# Side-chain changes in a minibinder against an Actinomycetes carbohydrate binding domain

The surface covered by this binder was rich in tyrosine and tryptophan, spread over beta strands and neighbouring loops together with a proline and several polar residues. It belongs to a carbohydrate binding domain-containing protein from Actinomycetes, and the binder was a 64-residue helical minibinder. All structures and binding effects described here were computed, not measured.

Target sequence: MVNGGFEAGSTSGWSCQAGDRVVTSPVHSGSYALAGTPDNSTTAQCTQTVTVSPNTTYTLSAWVNGSYVYLGANAASGDVNTWTPGTNGTYQQLSLRLTTGATQTSLTLYIHGWYAQPTYYADDITLN

Starting binder: SLPYSREEIREMQRAIEKEVEEALERVKKGKGKNGKEAKKELKRVIKKSAEQLAELAKMMKELQ

The predicted pose of the binder on its target:
């Protein structure tokens, strides 16, 4: 995957809903992080589709700051995600393991908040 | 030791998501007065969803 730490200074490599932008504070590491502000019609989602190996277990991780923040992807079993009800104003790590399907060579991963909730932040998104 | 498993909480989460998505679809399809009523319903469903997520958060904290 590319630009998981948002150090490009933009959301380059990501497909984002309106309300997503890069900020210089708060950050987990480096100079930039993602900020997403949901509204009544969006969760301020960003997605990236990456090449993966079939029948392979990956760990998807992100550092997040906010309430009702979701990290997920499409696995062999369908959509899987992990989320936090809140981070108390600090960055905390979301992590999930997923296994790709027998013929799966691409993975669409996402980060988002929840409808009408305050701005969330994400940084250092990785797939290993 | 808890009334809900992690899997049951995840299914409740998916149900909340689906209800909001259905309300959004009604807004996209609504016209005139029906569209205005669909938007009012969407606001109500979103507010309900936040209350439901707050309850799921309490349940998740008990699992820790």

In the starting model, binder helix 1 used Gln13 to hydrogen bond with target Asn81 and Trp83, while its Ile16, Glu17, Val20 and Leu24 lay along target Trp114 and Tyr115. On helix 2, Ile46 rested against target Asn40 and Tyr115, Ser49 hydrogen bonded to target Trp114, and Leu53 touched target Tyr68, Trp83 and Trp114. Further along, the helix passed over target Trp83 and Pro85.

Each round altered the template, meaning the best design so far, and was compared with it. All changes were in the binder.

## Round 1: S49T

S49T was predicted to be harmful. Binder Ser49 had both packed against and hydrogen bonded to target Trp114, whereas the threonine variant could not be placed reliably on the target. Threonine keeps the hydroxyl, so its extra methyl may have crowded the site or suited the helix less well.

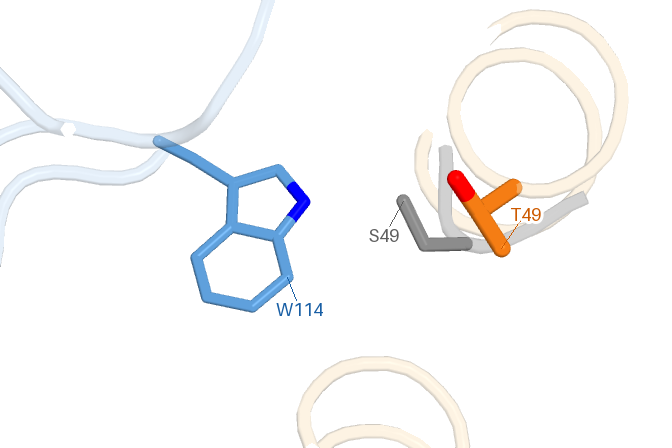
S49T beside target Trp114, with the old side chain in gray, the new one in orange and the target's residues in blue. Throughout, dashed lines are the polar contacts of just the one model drawn; the text counts only contacts that most of the models share.

## Round 2: A57H

A57H gave a far better predicted binder and became the template. Binder Ala57, late in helix 2, had touched only target Pro85. Histidine kept that contact, packed against target Trp83 and hydrogen bonded to its backbone. A flat ring probably covered surface that a methyl group could not reach.

Elsewhere, binder Ala50 gained packing and a backbone hydrogen bond with target Tyr68, while binder Gln13, Ile16 and Met60 lost their packing against target Tyr70, Trp114 and Trp83, respectively.

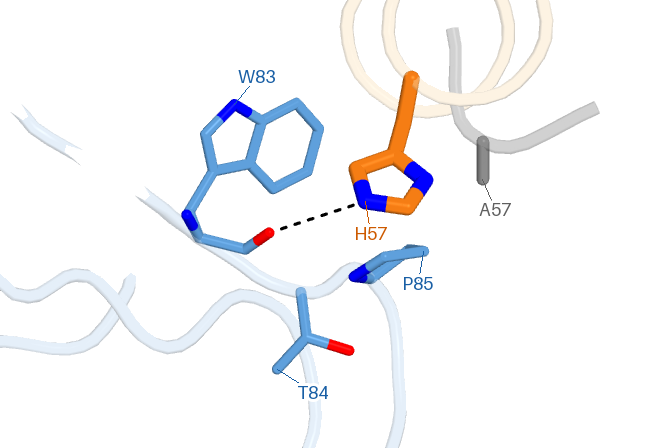
A57H with target Trp83, Thr84 and Pro85.

## Round 3: I46L

With I46L, the design ranked lower. Leucine met target Asn40 and Tyr115 just as isoleucine had. Binder Leu24 gained contact with target Tyr115, and binder Gln13 lost its hydrogen bond to target Trp83. Moving the side-chain branch may have shifted how the helices sat, though the local contacts did not explain the drop.

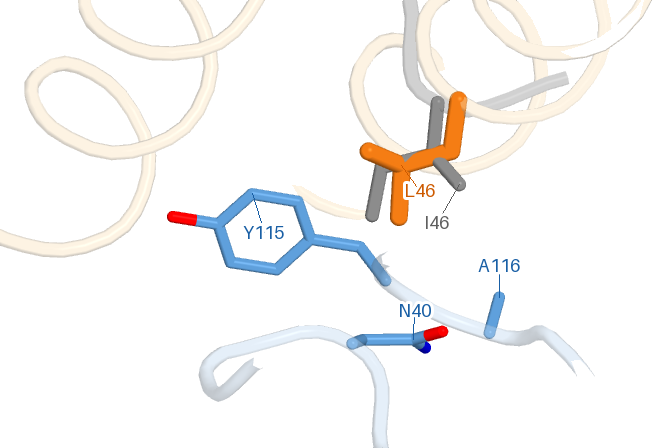
I46L near target Asn40, Tyr115 and Ala116.

## Round 4: A50R

A50R was predicted to be deleterious. Arginine at this helix 2 position preserved the packing and backbone hydrogen bond with target Tyr68 and also reached target Gln117. The added contact perhaps failed to repay the cost of confining a long, charged side chain.

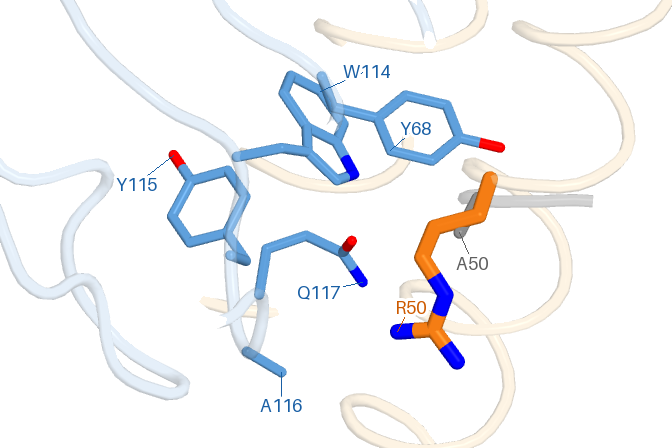
A50R with target Tyr68 and the loop from Trp114 to Gln117.

## Round 5: A50R/A54L

Together, A50R/A54L were predicted to be neutral, leaving the template unchanged. Binder Arg50 made the same contacts as in round 4. Binder Ala54 had only grazed target Tyr68 and Trp83, while leucine settled against target Pro85. Since A50R alone had ranked lower, A54L appeared to offset it, plausibly through that nonpolar contact.

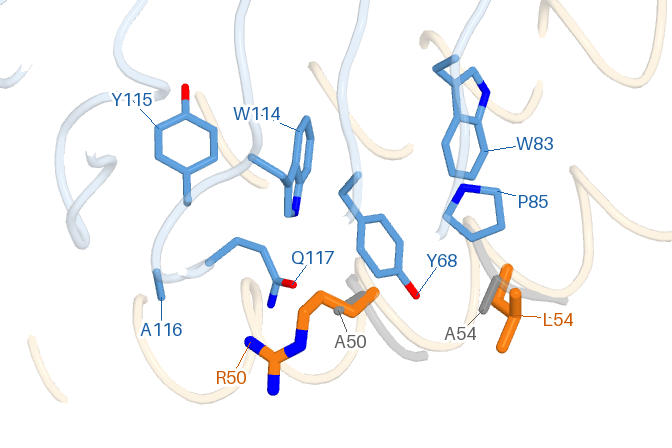
A50R/A54L with target Tyr68, Trp83, Pro85 and the loop from Trp114 to Gln117.

## Round 6: L53V

L53V ranked far lower. Binder Leu53 had bridged target Tyr68, Trp83 and Trp114, and with valine no dependable binding arrangement emerged. Valine is shorter and branches next to the backbone, so it probably could not fill the space among those rings.

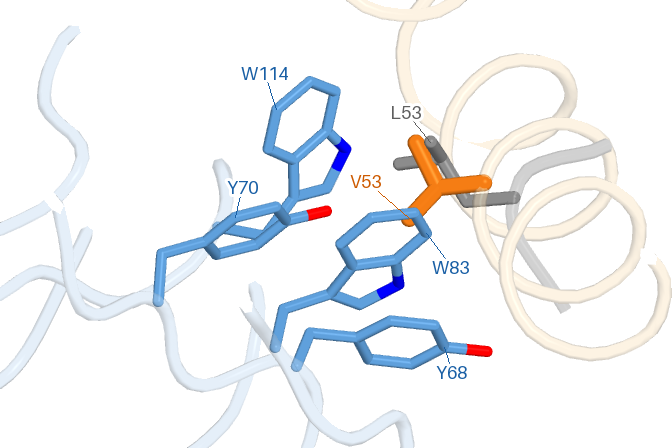
L53V among target Tyr68, Tyr70, Trp83 and Trp114.

## Round 7: L24N

L24N made a poorer predicted binder. Asparagine on helix 1 retained leucine's contact with target Ser41 and added a hydrogen bond to the backbone of target Asn40, but binder Val20 lost its packing against target Trp114. An amide must shed water to form such a bond, so it may have offered less than leucine's nonpolar bulk.

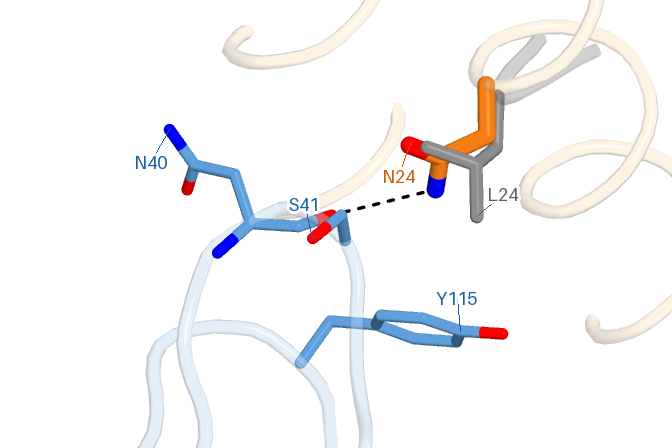
L24N beside target Asn40, Ser41 and Tyr115.

## Round 8: I9V/R10Y

The pair I9V/R10Y was predicted to be harmless but brought no gain, and was not kept. Binder position 9 had no lasting target contact with either side chain. Binder Arg10 had none either, whereas tyrosine hydrogen bonded to target Asp79, including its backbone, and to target Asn81. These bonds may simply have replaced similar ones with water.

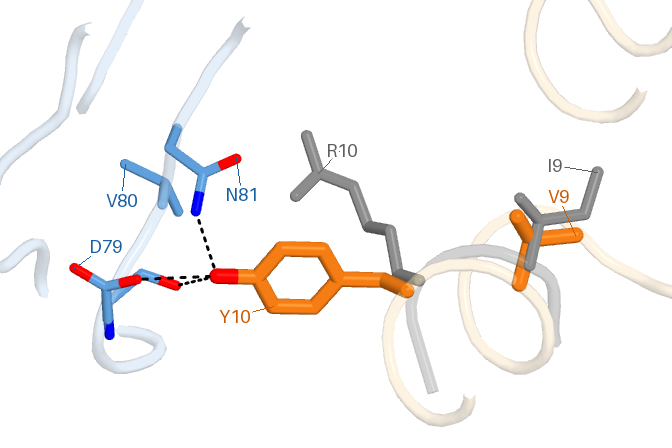
I9V/R10Y with target Asp79, Val80 and Asn81.

## Round 9: K43A/H57A

K43A/H57A was predicted to be strongly deleterious. Binder Lys43 had only brushed target Asn40, and alanine made no lasting contact. Binder Ala57 kept target Pro85 but gave up target Trp83. Binder Ala50 also lost its hold on target Tyr68, although binder Leu24 gained target Tyr115. Given round 2, removing the histidine was the likelier cause.

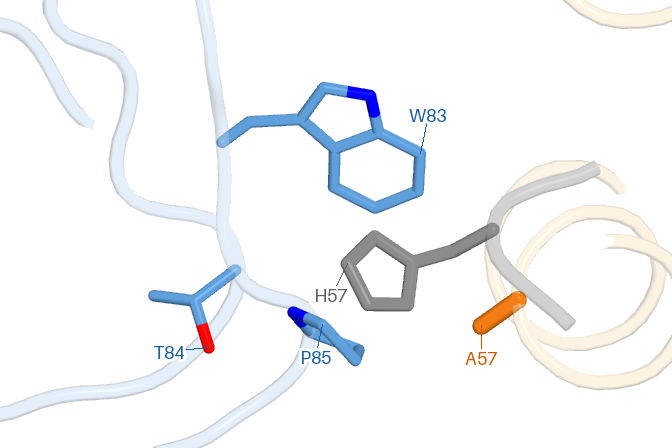
H57A beside target Trp83, Thr84 and Pro85.

## Round 10: H57Y

H57Y ranked about level with the template, so histidine stayed. Tyrosine packed against target Trp83 and Pro85 without histidine's hydrogen bond to the target backbone. This suggested that ring packing mattered more at binder position 57 than that particular bond.

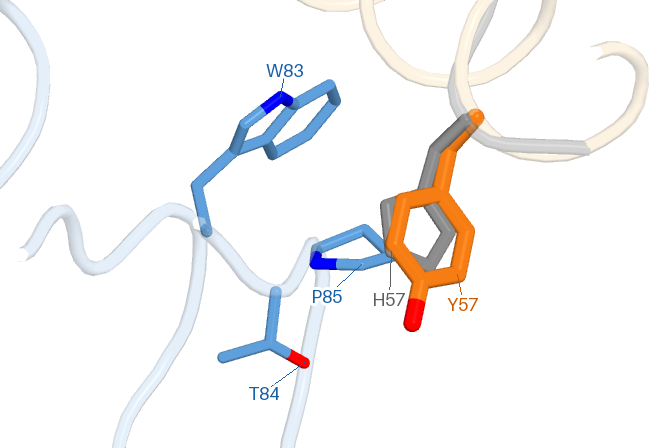
H57Y with target Trp83, Thr84 and Pro85.

## Round 11: Q13V/L53Y

Q13V/L53Y produced a far poorer predicted binder, whose position on the target was uncertain. Valine could not supply binder Gln13's hydrogen bonds to target Asn81 and Trp83, and tyrosine may have been too large for binder Leu53's place among the aromatic rings. The effects of the two changes could not be separated.

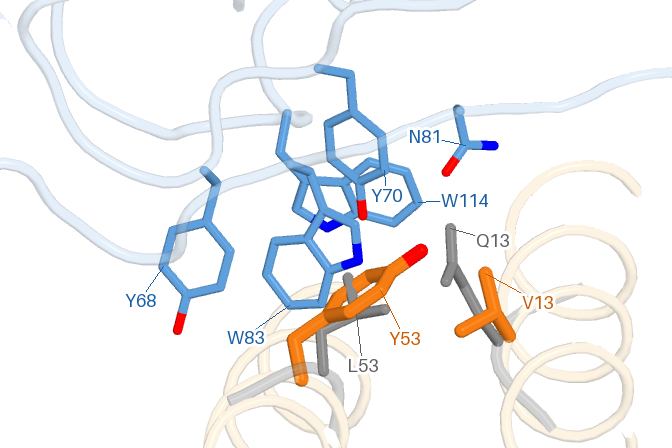
Q13V/L53Y laid onto the template's pose, with target Tyr68, Tyr70, Asn81, Trp83 and Trp114.

## Round 12: K43T

The prediction for K43T was neutral, and lysine was retained. Threonine on helix 2 turned a glancing contact with target Asn40 into a hydrogen bond. As in round 8, a new polar contact away from the aromatic centre seemed to be worth little.

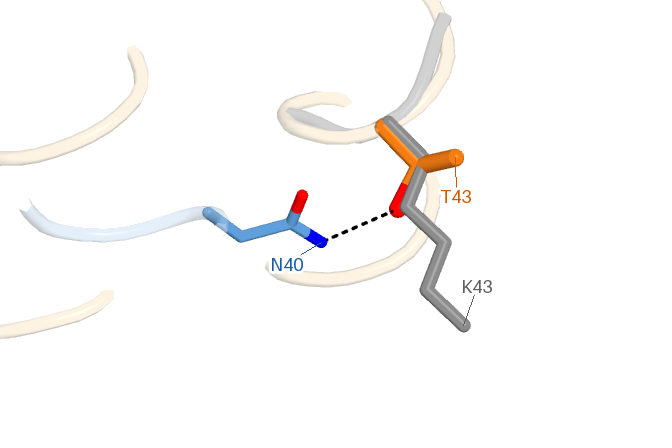
K43T next to target Asn40.

## Round 13: K43R/A50E

K43R/A50E ranked lower. Binder Arg43, like lysine, scarcely reached target Asn40. Binder Glu50 kept the backbone hydrogen bond to target Tyr68 and bonded to target Gln117, but no longer packed on the tyrosine. Target Trp83 also lost its hydrogen bond with binder Gln13 and its packing with binder Leu53. A carboxylate may have suited this aromatic site poorly, though A50E was not tested alone.

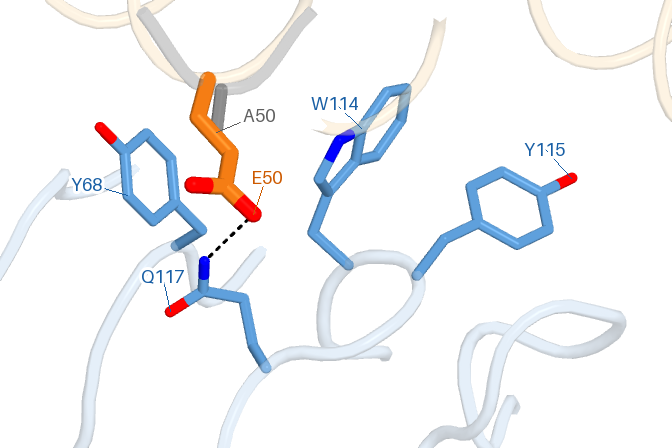
A50E with target Tyr68, Trp114, Tyr115 and Gln117.

## Round 14: E17I

E17I was predicted to be neutral and was not carried forward. Isoleucine on helix 1 lay against target Trp114, as glutamate had. Binder Ala54 gained packing with target Tyr68, while target Trp83 lost binder Gln13's hydrogen bond and binder Leu53's packing. Extra hydrophobicity here offered no evident net advantage.

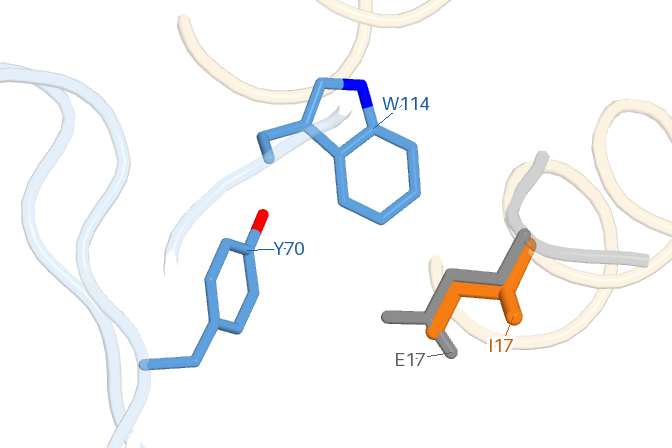
E17I near target Tyr70 and Trp114.

## Round 15: S49A/H57E

S49A/H57E was predicted to be very harmful, and the modelled complex was too uncertain to assign contacts. Alanine removed the hydroxyl that had bonded to target Trp114, and glutamate replaced the ring lying on target Trp83 and Pro85 with a flexible, charged group. Either loss, or both, could have been responsible.

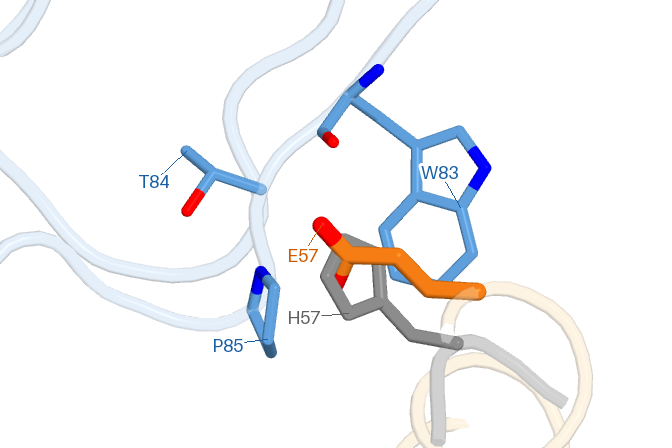
H57E with target Trp83, Thr84 and Pro85.

## Round 16: A50K/H57A

A50K/H57A ranked far lower. Binder Lys50 merely skimmed target Tyr68 and the target loop from Trp114 to Gln117, without alanine's backbone hydrogen bond. Binder Ala57 again touched only target Pro85. Some of helix 1's starting contacts returned, but binder Gln13 lost its bond to target Trp83. The result fitted a need for a ring at position 57, with lysine's share unresolved.

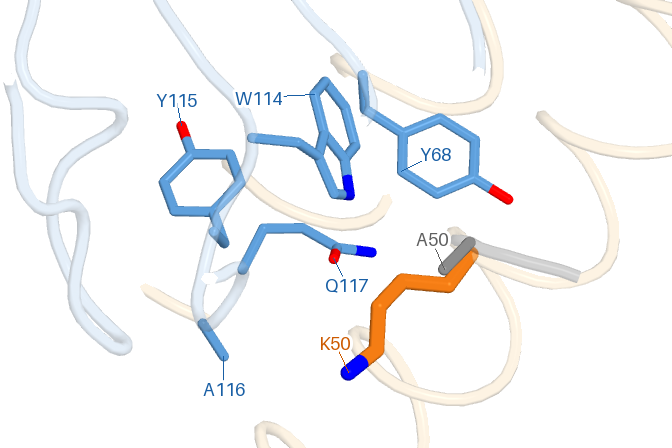
A50K beside target Tyr68 and the loop from Trp114 to Gln117.

## Round 17: L24A/A54M

With L24A/A54M, the design was a much poorer predicted binder. Binder Ala24 no longer reached target Ser41, while binder Met54 packed against target Pro85. Hydrogen bonds disappeared between binder Gln13 and target Asn81 and Trp83, and between binder His57 and the backbone of target Trp83. Either the missing leucine or the long methionine might have unsettled the interface.

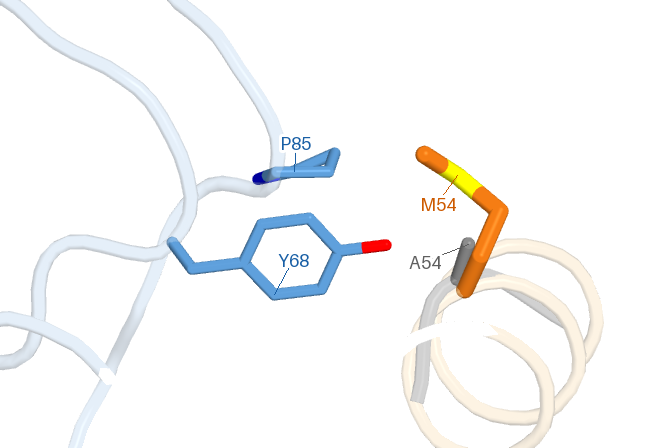
A54M with target Tyr68 and Pro85.

## Round 18: E22R/A54I

E22R/A54I was predicted to be beneficial and became the template. Binder position 22, on helix 1, made no lasting target contact before or after. Binder Ile54 packed against both target Tyr68 and Pro85, whereas alanine had made only glancing contacts, and leucine and methionine had packed on the proline alone. Isoleucine's shape was a plausible source of the gain, but an indirect contribution from binder Arg22 could not be excluded.

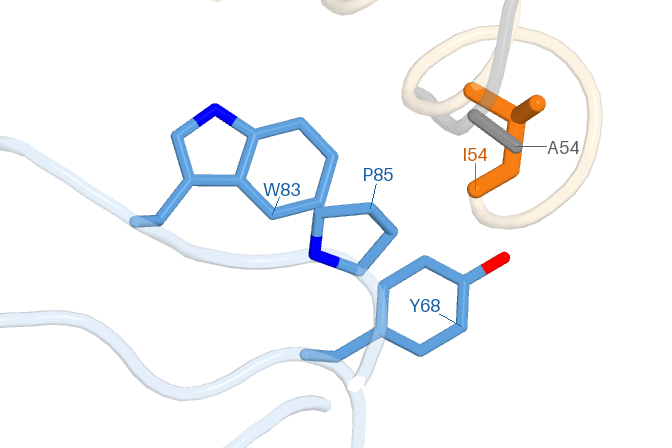
A54I among target Tyr68, Trp83 and Pro85.

## The resulting design

The best design carried E22R/A54I/H57 in place of the starting Glu22, Ala54 and Ala57, combining A57H from round 2 with the pair from round 18. It ranked far higher than the start, and its interface was predicted with confidence.

Final binder: SLPYSREEIREMQRAIEKEVERALERVKKGKGKNGKEAKKELKRVIKKSAEQLIELHKMMKELQ

In this model, binder His57 still lay on target Trp83 and Pro85, although without its hydrogen bond. Binder Gln13 bonded only to target Asn81, binder Leu53 packed on target Trp83 and Trp114, and binder Leu42 touched target Asn40.

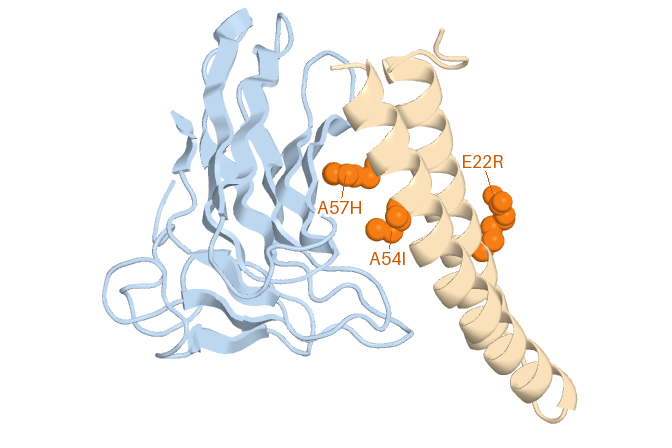
The final complex, with the target in pale blue, the binder in pale orange and side chains that differ from the start as orange spheres.

## What this target wants from a binder

The predictions favored close packing of binder helix 2 against the target's aromatic residues and proline. That meant a ring, histidine or tyrosine, at position 57 over target Trp83 and Pro85, and leucine at 53 against the target tryptophans. They favored small residues at 49 and 50, with serine bonding to target Trp114 and alanine against target Tyr68. Isoleucine was preferred to leucine at 46, and probably suited 54, although it was only tested there alongside another change.

On binder helix 1, the favored design kept Gln13 bonded to target Asn81, Val20 on target Tyr115 and Leu24 on target Ser41. Position 17 accepted either glutamate or isoleucine against target Trp114.

The predictions argued against threonine at binder position 49, valine at 53, alanine at 57, asparagine at 24 and probably long charged side chains at 50. Extra hydrogen bonds from positions 10, 24 and 43 came with no predicted gain, so fitting side-chain shape to the aromatic surface appeared to count for more than adding polar contacts around it.